# Reading a nanobody interface against a bacterial ester cyclase

A tryptophan on one of the helices is the most distinctive residue of this site, which also takes in several strands and a methionine-bearing loop. The target is an ester cyclase from a Rubrobacteraceae bacterium. Every structure and binding change here was computed, not measured.

Target sequence: MSVEENKAIVRREQGELWNHTGSLDAAAELFAPDRVEDAKLEAANVRRGFPDLESTIEDLIAERDKVVAHWRAQATHQGEYMGIPPTGNRVNFRGISIYRIEGGQIAESWGVSDLLGLMQQLGAIREPGQAQGA

Starting nanobody: EVQLQASGGGFVQPGGSLRLSCAASGATFSNSYMGWFRQAPGKEREFVSAIIDYIEVTHYYADSVKGRFTISRDNSKNTVYLQMNSLRAEDTATYYCAWGRVSRGLVGPTYWGQGTQVTVSS

The predicted pose of the binder on its target:
């Protein structure tokens, strides 16, 4: 698969799974078979909390079998998310995701986001962790 | 395939302590969420506590349990614990453990264990 074909897969994944106007059923075409149900559940969980979710790719970089997306998301907290009842708060957060494409499908994905910022916007504050190894 | 088995529930008087365990198999600990939720009769399921392994290991607690509950993990036993101290009647619920892969740096449970009942009563 070319890097441009790999980028197109990730653009479609963002449009279908991480935007409220998209269809979660697209996961069956975009993900390796063993990832399809997890991908649908992960997106559905977020969309339940944020039924107006919109995500935009800020940058998209690809090399070999990897695609990197810098994305930004906007939403309103109108549903339950991680046990937090809806607050009505407008949220804005960013992240970077890394995808491995195999056979024209997403085989693995990793990512980071401003989770602290999101939880603060929802009124949930991260507690200090257990002592970390030195 | 991820399988989660929660245990350690029981009856306890107010002010008492219990330790819940959640044994996991098939779960990957890196880039993952492991959490505890609870549901009292007639109420919605609510978040209790979580360990998120995402860049570094962090711990989260619902406001209602801060300072009383402690979540911990034993990687050698593939098990997560919830130490519950200073228990109150309002902590009475079925407690569920959950696991999820961290996707796009976003977290949330995708697999659930069976519940274990905690009852706090005189």
């Amino acid at each position: 698969m070319s890097v441009e074909e790999n980028k197109a897969i990730v653009r479609r994944e963002q449009g279908e799974l991480w935007n409220h106007t998209g269809s979660l059923d697209a996961a069956a075409e975009l993900f390796a078979p063993d990832r399809v149900e997890d991908a649908k559940l992960e997106a559905a969980n977020v969309r339940r909390g944020f039924p107006d979710l919109e995500s935009t790719i800020e940058d998209l970089i690809a090399e070999r079998d990897k695609v990197v997306a810098h994305w930004r998301a906007q939403a309103t907290h109108q549903g339950e998310y991680m046990g937090i009842p809806p607050t009505g708060n407008r949220v804005n957060f960013r992240g970077i995701s890394i995808y491995r494409i195999e056979g024209g499908q997403i085989a693995e994905s990793w990512g980071v986001s401003d989770l602290l910022g999101l939880m603060q916007q929802l009124g949930a504050i991260r507690e200090p962790g257990q002592a970390q190894g030195a | 395939e991820v399988q989660l088995q929660a245990s350690g529930g029981g009856f306890v008087q107010p002010g008492g302590s219990l330790r819940l365990s959640c044994a996991a198999s098939g779960a990957t600990f890196s880039n993952s969420y492991m959490g505890w939720f609870r549901q009292a009769p007639g109420k919605e399921r609510e978040f209790v506590s979580a360990i998120i392994d995402y860049i570094e290991v962090t711990h989260y607690y619902a406001d209602s349990v801060k300072g009383r509950f402690t979540i911990s993990r034993d990687n050698s036993k593939n098990t997560v614990y919830l130490q519950m101290n200073s228990l109150r009647a309002e902590d009475t619920a079925t407690y569920y453990c959950a696991w999820g892969r961290v996707s796009r740096g976003l977290v949330g449970p995708t697999y659930w264990g069976q519940g274990t009942q905690v009852t706090v009563s005189s």

Residues are numbered sequentially along each chain, not by an antibody scheme. Each variant was made from the best design at that point, which I call the template.

## 1. E56I

The binder's E56, in CDR2, had no consistent contact with the target. With isoleucine there, the design ranked about the same. I56 found no partner either, which may be why removing the charge mattered so little.

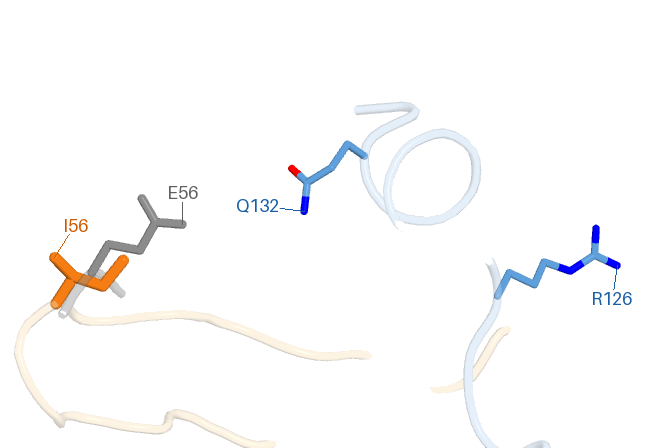
E56I with target R126 and Q132, showing the old side chain in gray, the new one in orange and target residues in blue. Each close-up shows one of several predicted models, with close polar atoms joined by dashes; the discussion ignores those that don't recur across predictions.

## 2. Y54V and T110S

In CDR2, Y54 rested on target V112 and hydrogen-bonded to the S113 backbone, while T110 in CDR3 lay against target L41 and E42. Predicted binding was essentially unchanged, so the template stayed. V54 met target G111 and V112, and S110 only grazed its neighbors. The pose shifted, and a new salt bridge from binder D63 to target R126 may have helped offset the losses.

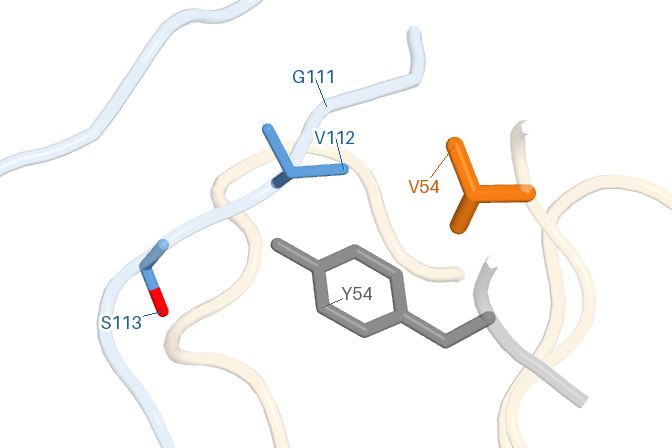
Y54V with target G111, V112 and S113.

## 3. L106G

L106, in CDR3, nestled among target W18, V46 and F93. The glycine variant was predicted to bind more weakly and could not be placed reliably. Removing the side chain probably left that hydrophobic pocket unfilled.

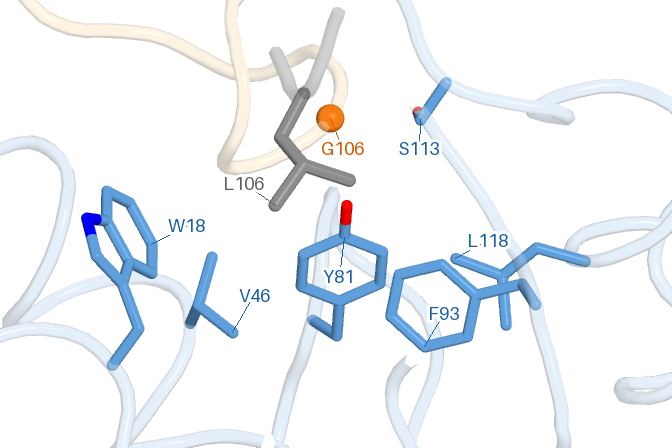
L106G with target W18, V46, Y81 and F93.

## 4. V57T

V57 in CDR2 made no lasting target contact. Threonine, similar in shape but polar, left the ranking about level and was not kept. Although the pose moved, T57 did not engage the target either.

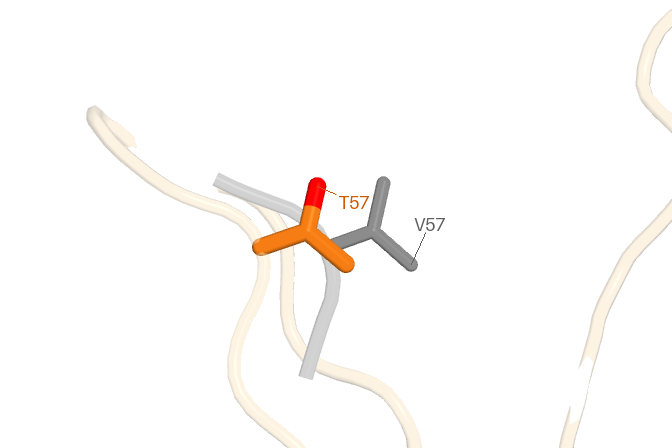
V57T, with no target residue near enough to draw.

## 5. V102F

V102 sat in CDR3 without a regular partner on the target. Phenylalanine ranked lower, with no dependable pose. The contacts do not explain this, though a bulky ring might have disturbed the loop's shape.

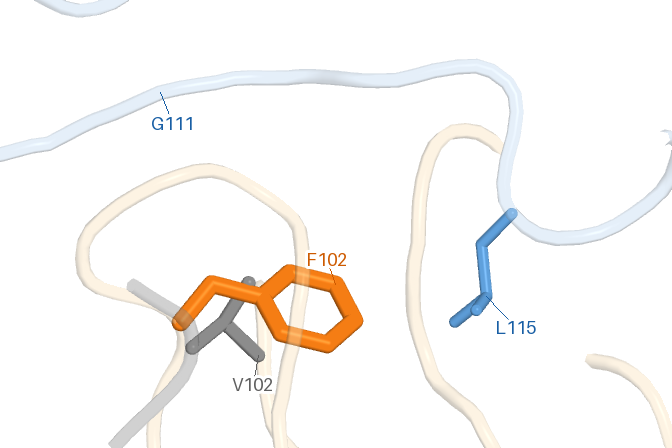
V102F with target G111 and L115.

## 6. R104G

R104 in CDR3 lay against target W18 and W71 and hydrogen-bonded to target S55. Glycine was predicted to bind worse, and its binding mode was uncertain. Losing both the packing and the polar tip, while loosening the backbone, was the likely cost.

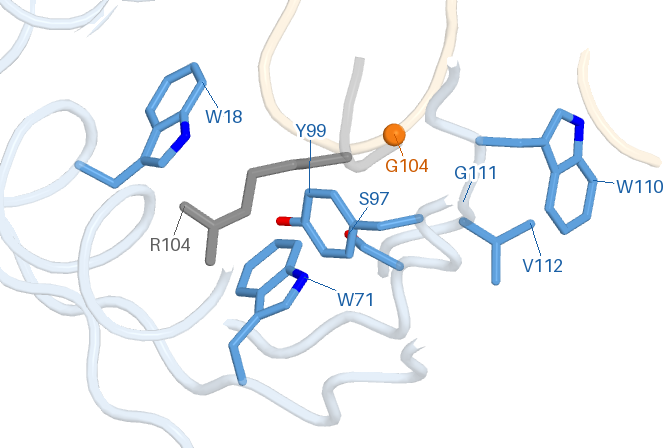
R104G with target W18, W71, S97 and Y99.

## 7. R104T

The same arginine, between target W18 and W71, became threonine. This variant ranked below the template and gave no trustworthy pose. Threonine can hydrogen-bond, but its short, branched side chain may not have reached suitable partners.

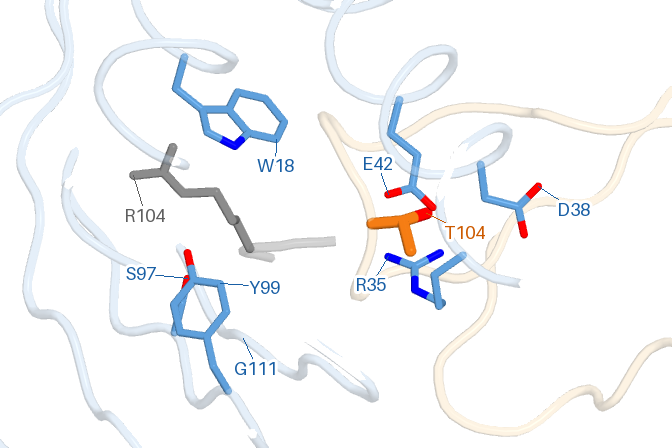
R104T laid onto the earlier design's pose, with target W18, E42, S97 and Y99.

## 8. Y33K and G105Q

Y33 in CDR1 leaned on target M82, and the backbone of G105 in CDR3 hydrogen-bonded to target S113. Together the substitutions weakened predicted binding, and no clear pose emerged. Either the lost ring or crowding at binder position 105 could have been responsible.

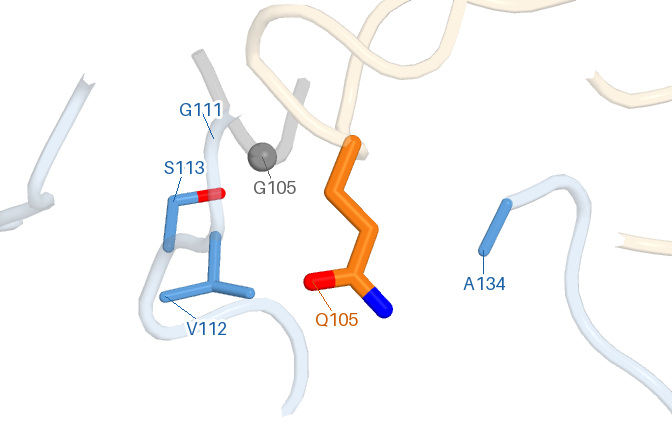
G105Q with target G111, V112 and S113.

## 9. R104F and T110S

Binder R104 touched target W18, W71 and S55, while binder T110 touched target L41 and E42. The pair ranked lower, leaving the complex poorly defined. T110S had been tolerated alongside Y54V, so suspicion falls on phenylalanine's lack of a polar group, although that substitution was not isolated.

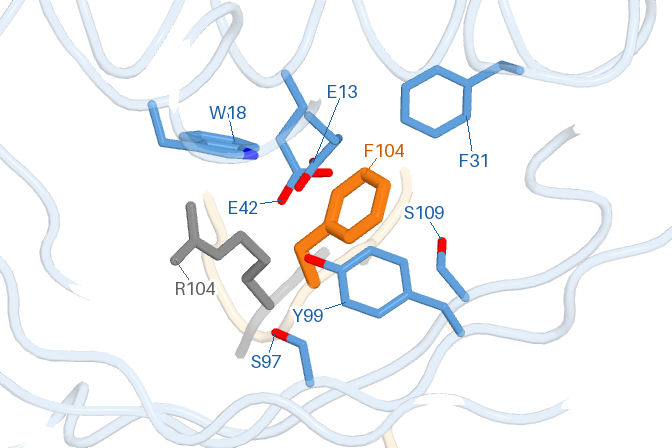
R104F with target E13, W18, S97 and Y99.

## 10. L106W

Tryptophan replaced the CDR3 leucine that contacted target W18, V46 and F93. The variant was predicted to bind more tightly and became the template. W106 kept those partners and added target F50, L53 and Y81, suggesting that leucine had left hydrophobic space unused. Binder R104 also gained a salt bridge to target E13, and the backbone of binder P109 bonded to target N45.

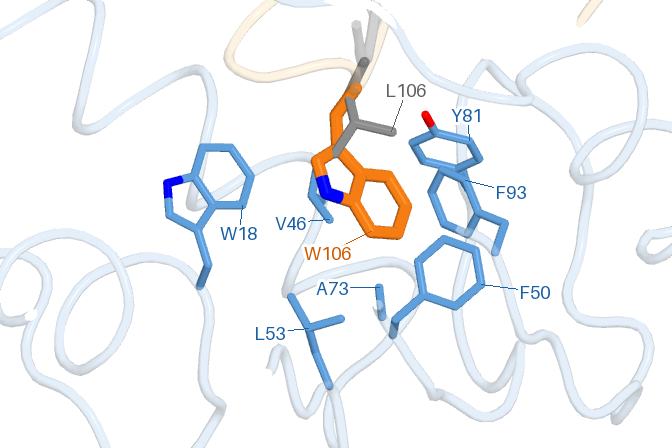
L106W with target W18, V46, F50, L53, Y81 and F93.

## 11. W106T

The binder's new W106, surrounded by aromatic and aliphatic target residues, was exchanged for threonine. Predicted binding worsened, and the nanobody had no convincing placement. As with glycine, a small side chain probably could not fill the pocket.

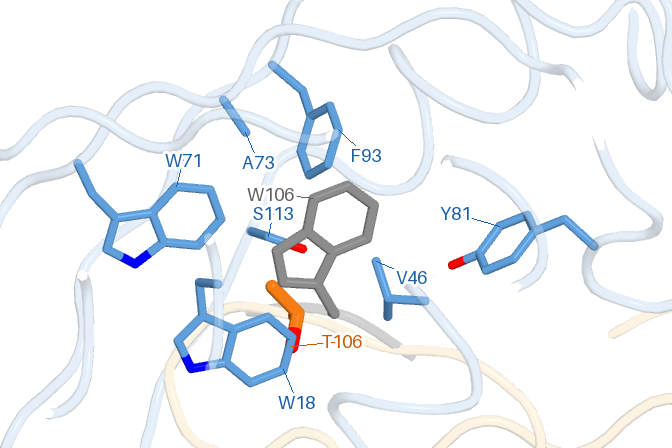
W106T with target W18, V46, W71 and F93.

## 12. R104Y and G105A

Binder R104 now paired with target E13 and touched W18, W71 and Y99, while the binder's G105 backbone bonded to target S113. The variant ranked about level with the template and was not carried forward. In a shifted pose, Y104 hydrogen-bonded to target E13, and both new residues touched target W18. The tyrosine hydroxyl may have preserved some of arginine's polar role.

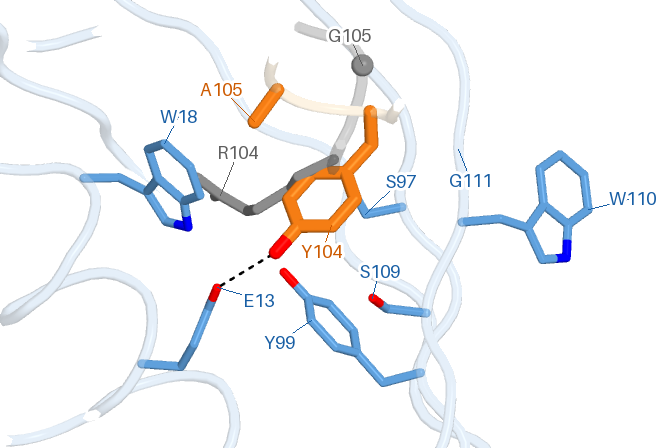
R104Y and G105A with target E13, W18, S97 and G111.

## 13. Y33W and R104N

Binder Y33 rested on target M82, and binder R104 reached past the target tryptophans to E13. This combination ranked higher, and both substitutions entered the template. W33 stayed on M82, while N104 kept the tryptophan contacts and hydrogen-bonded to target Q14, W71, S97 and Y99. An amide both donates and accepts hydrogen bonds, which plausibly made up for the lost salt bridge, but neither substitution can be credited alone.

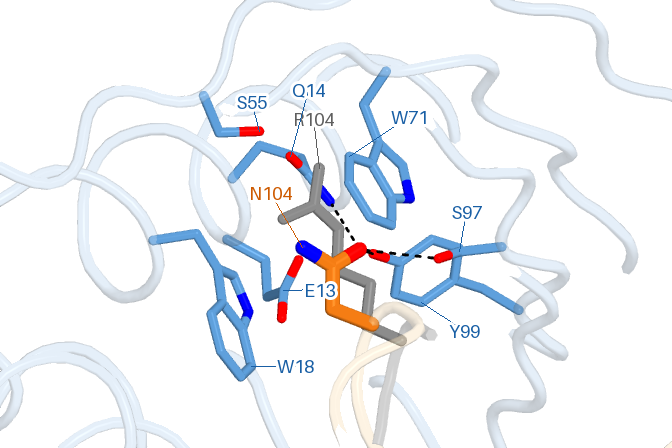
R104N with target Q14, W18, W71, S97 and Y99.

## 14. P109R

P109 in CDR3 hydrogen-bonded to target N45 through its backbone. With arginine, the design was predicted to bind far better and took over as the template. R109 made only that same backbone bond, so its own contacts do not explain the gain. The pose shifted, bringing the binder's framework R45 onto target G83 and P85, and its F47 onto target A124. Releasing proline's backbone constraint may have allowed that resettling.

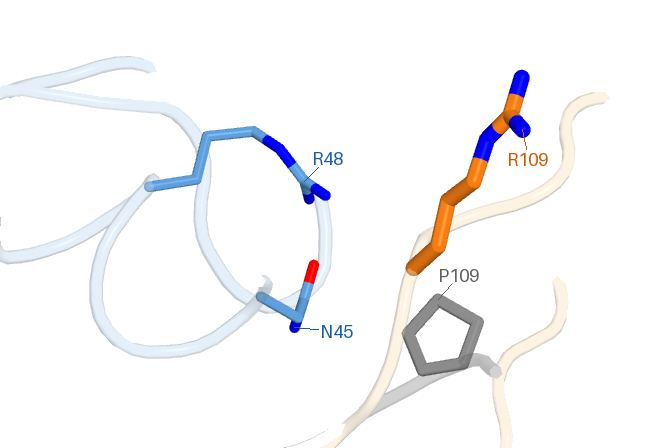
P109R with target N45 and R48.

## 15. G105L

Binder G105 lay along a target strand, its backbone bonded to G111 and S113. Leucine ranked far lower. It touched target W71, G111 and V112, but the backbone bonds vanished, and binder N104 lost its hold on target S109. The bulky side chain probably pushed the loop off the strand.

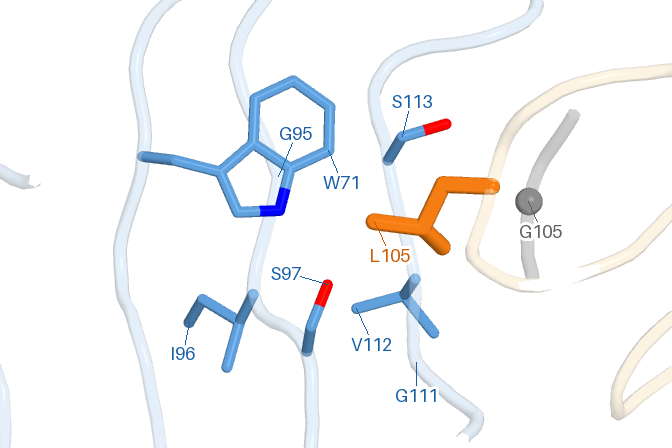
G105L with target W71, G111, V112 and S113.

## 16. Y54F and G108R

Binder Y54 hydrogen-bonded to the backbone of target G111, and the backbone of G108 in CDR3 bonded to target N45. The variant was predicted to bind much more weakly. F54 still touched the strand but lacked the hydroxyl for its bond. R108 kept the N45 bond, met target W18 and V46, and formed a salt bridge with target E42. Contacts elsewhere with target M82, P85 and W110 were lost, so crowding by arginine, the missing hydroxyl or both may have outweighed the additions.

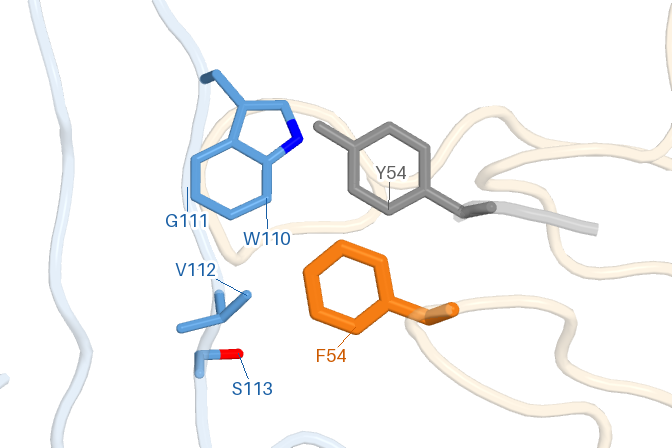
Y54F with target W110, G111, V112 and S113.

## 17. T58L

T58 in CDR2 had no persistent target contact. The leucine variant ranked lower. L58 did not engage the target either, yet binder R45 lost target P85 and binder R109 lost its bond to target N45. The effect was presumably indirect.

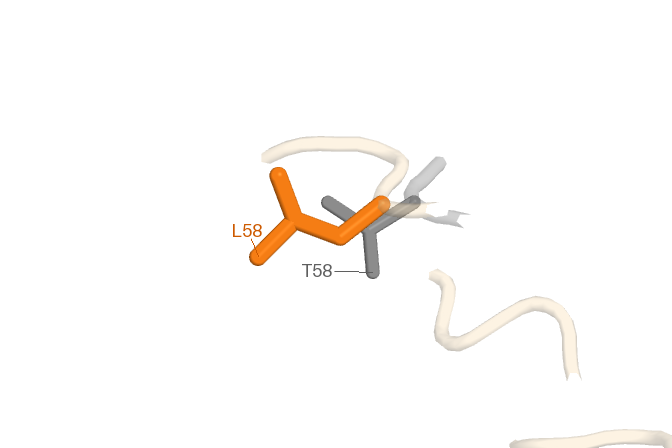
T58L, with no target residue within drawing range.

## 18. W33M

W33 in CDR1 lay against target M82. Methionine was predicted to bind worse. It only brushed M82, and binder I52 lost that contact too, although binder F37 gained it. A broad ring likely supported the target's methionine better than a flexible chain could.

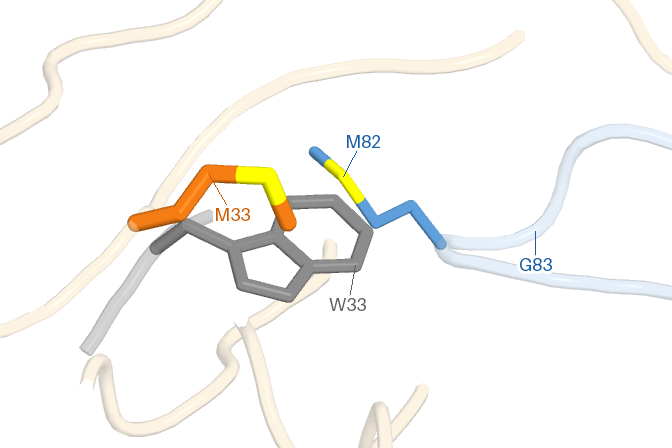
W33M with target M82 and G83.

## What this target wants

The best design was variant 14, carrying Y33W, R104N, L106W and P109R. It ranked far higher than the start, with a confidently predicted interface.

Final nanobody: EVQLQASGGGFVQPGGSLRLSCAASGATFSNSWMGWFRQAPGKEREFVSAIIDYIEVTHYYADSVKGRFTISRDNSKNTVYLQMNSLRAEDTATYYCAWGRVSNGWVGRTYWGQGTQVTVSS

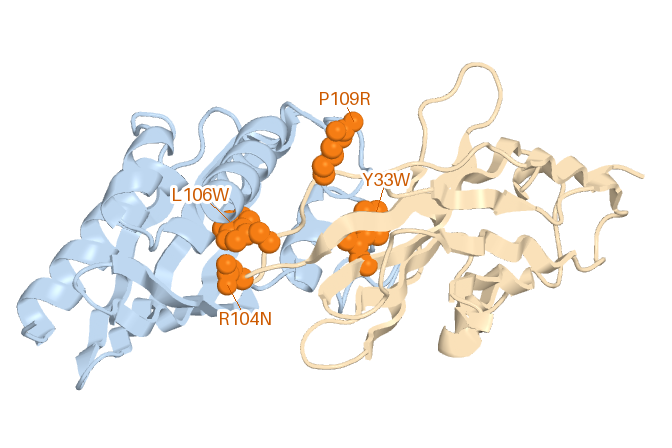
The final complex, with the target pale blue, the binder pale orange and side chains that differ from the start as orange spheres.

The predictions favored an interface built around CDR3, with a large hydrophobic residue at binder position 106 facing target W18, V46 and F93. Tryptophan did best, while glycine and threonine fared poorly. Binder position 104 seemed to need both packing and a well-placed polar group, as arginine, tyrosine and asparagine supplied. Asparagine's partners depended on the pose, and in the final complex they were target E42, S109 and W110.

Around that core, the predictions favored glycine at binder position 105 for backbone bonding to the target strand, with alanine tolerated alongside R104Y. They also favored arginine over proline at binder position 109 and an aromatic ring at 33 against target M82. Bulk at binder positions 102 and 105, leucine at 58, and the pairing of Y54F with G108R all appeared in lower-ranking designs and are best avoided.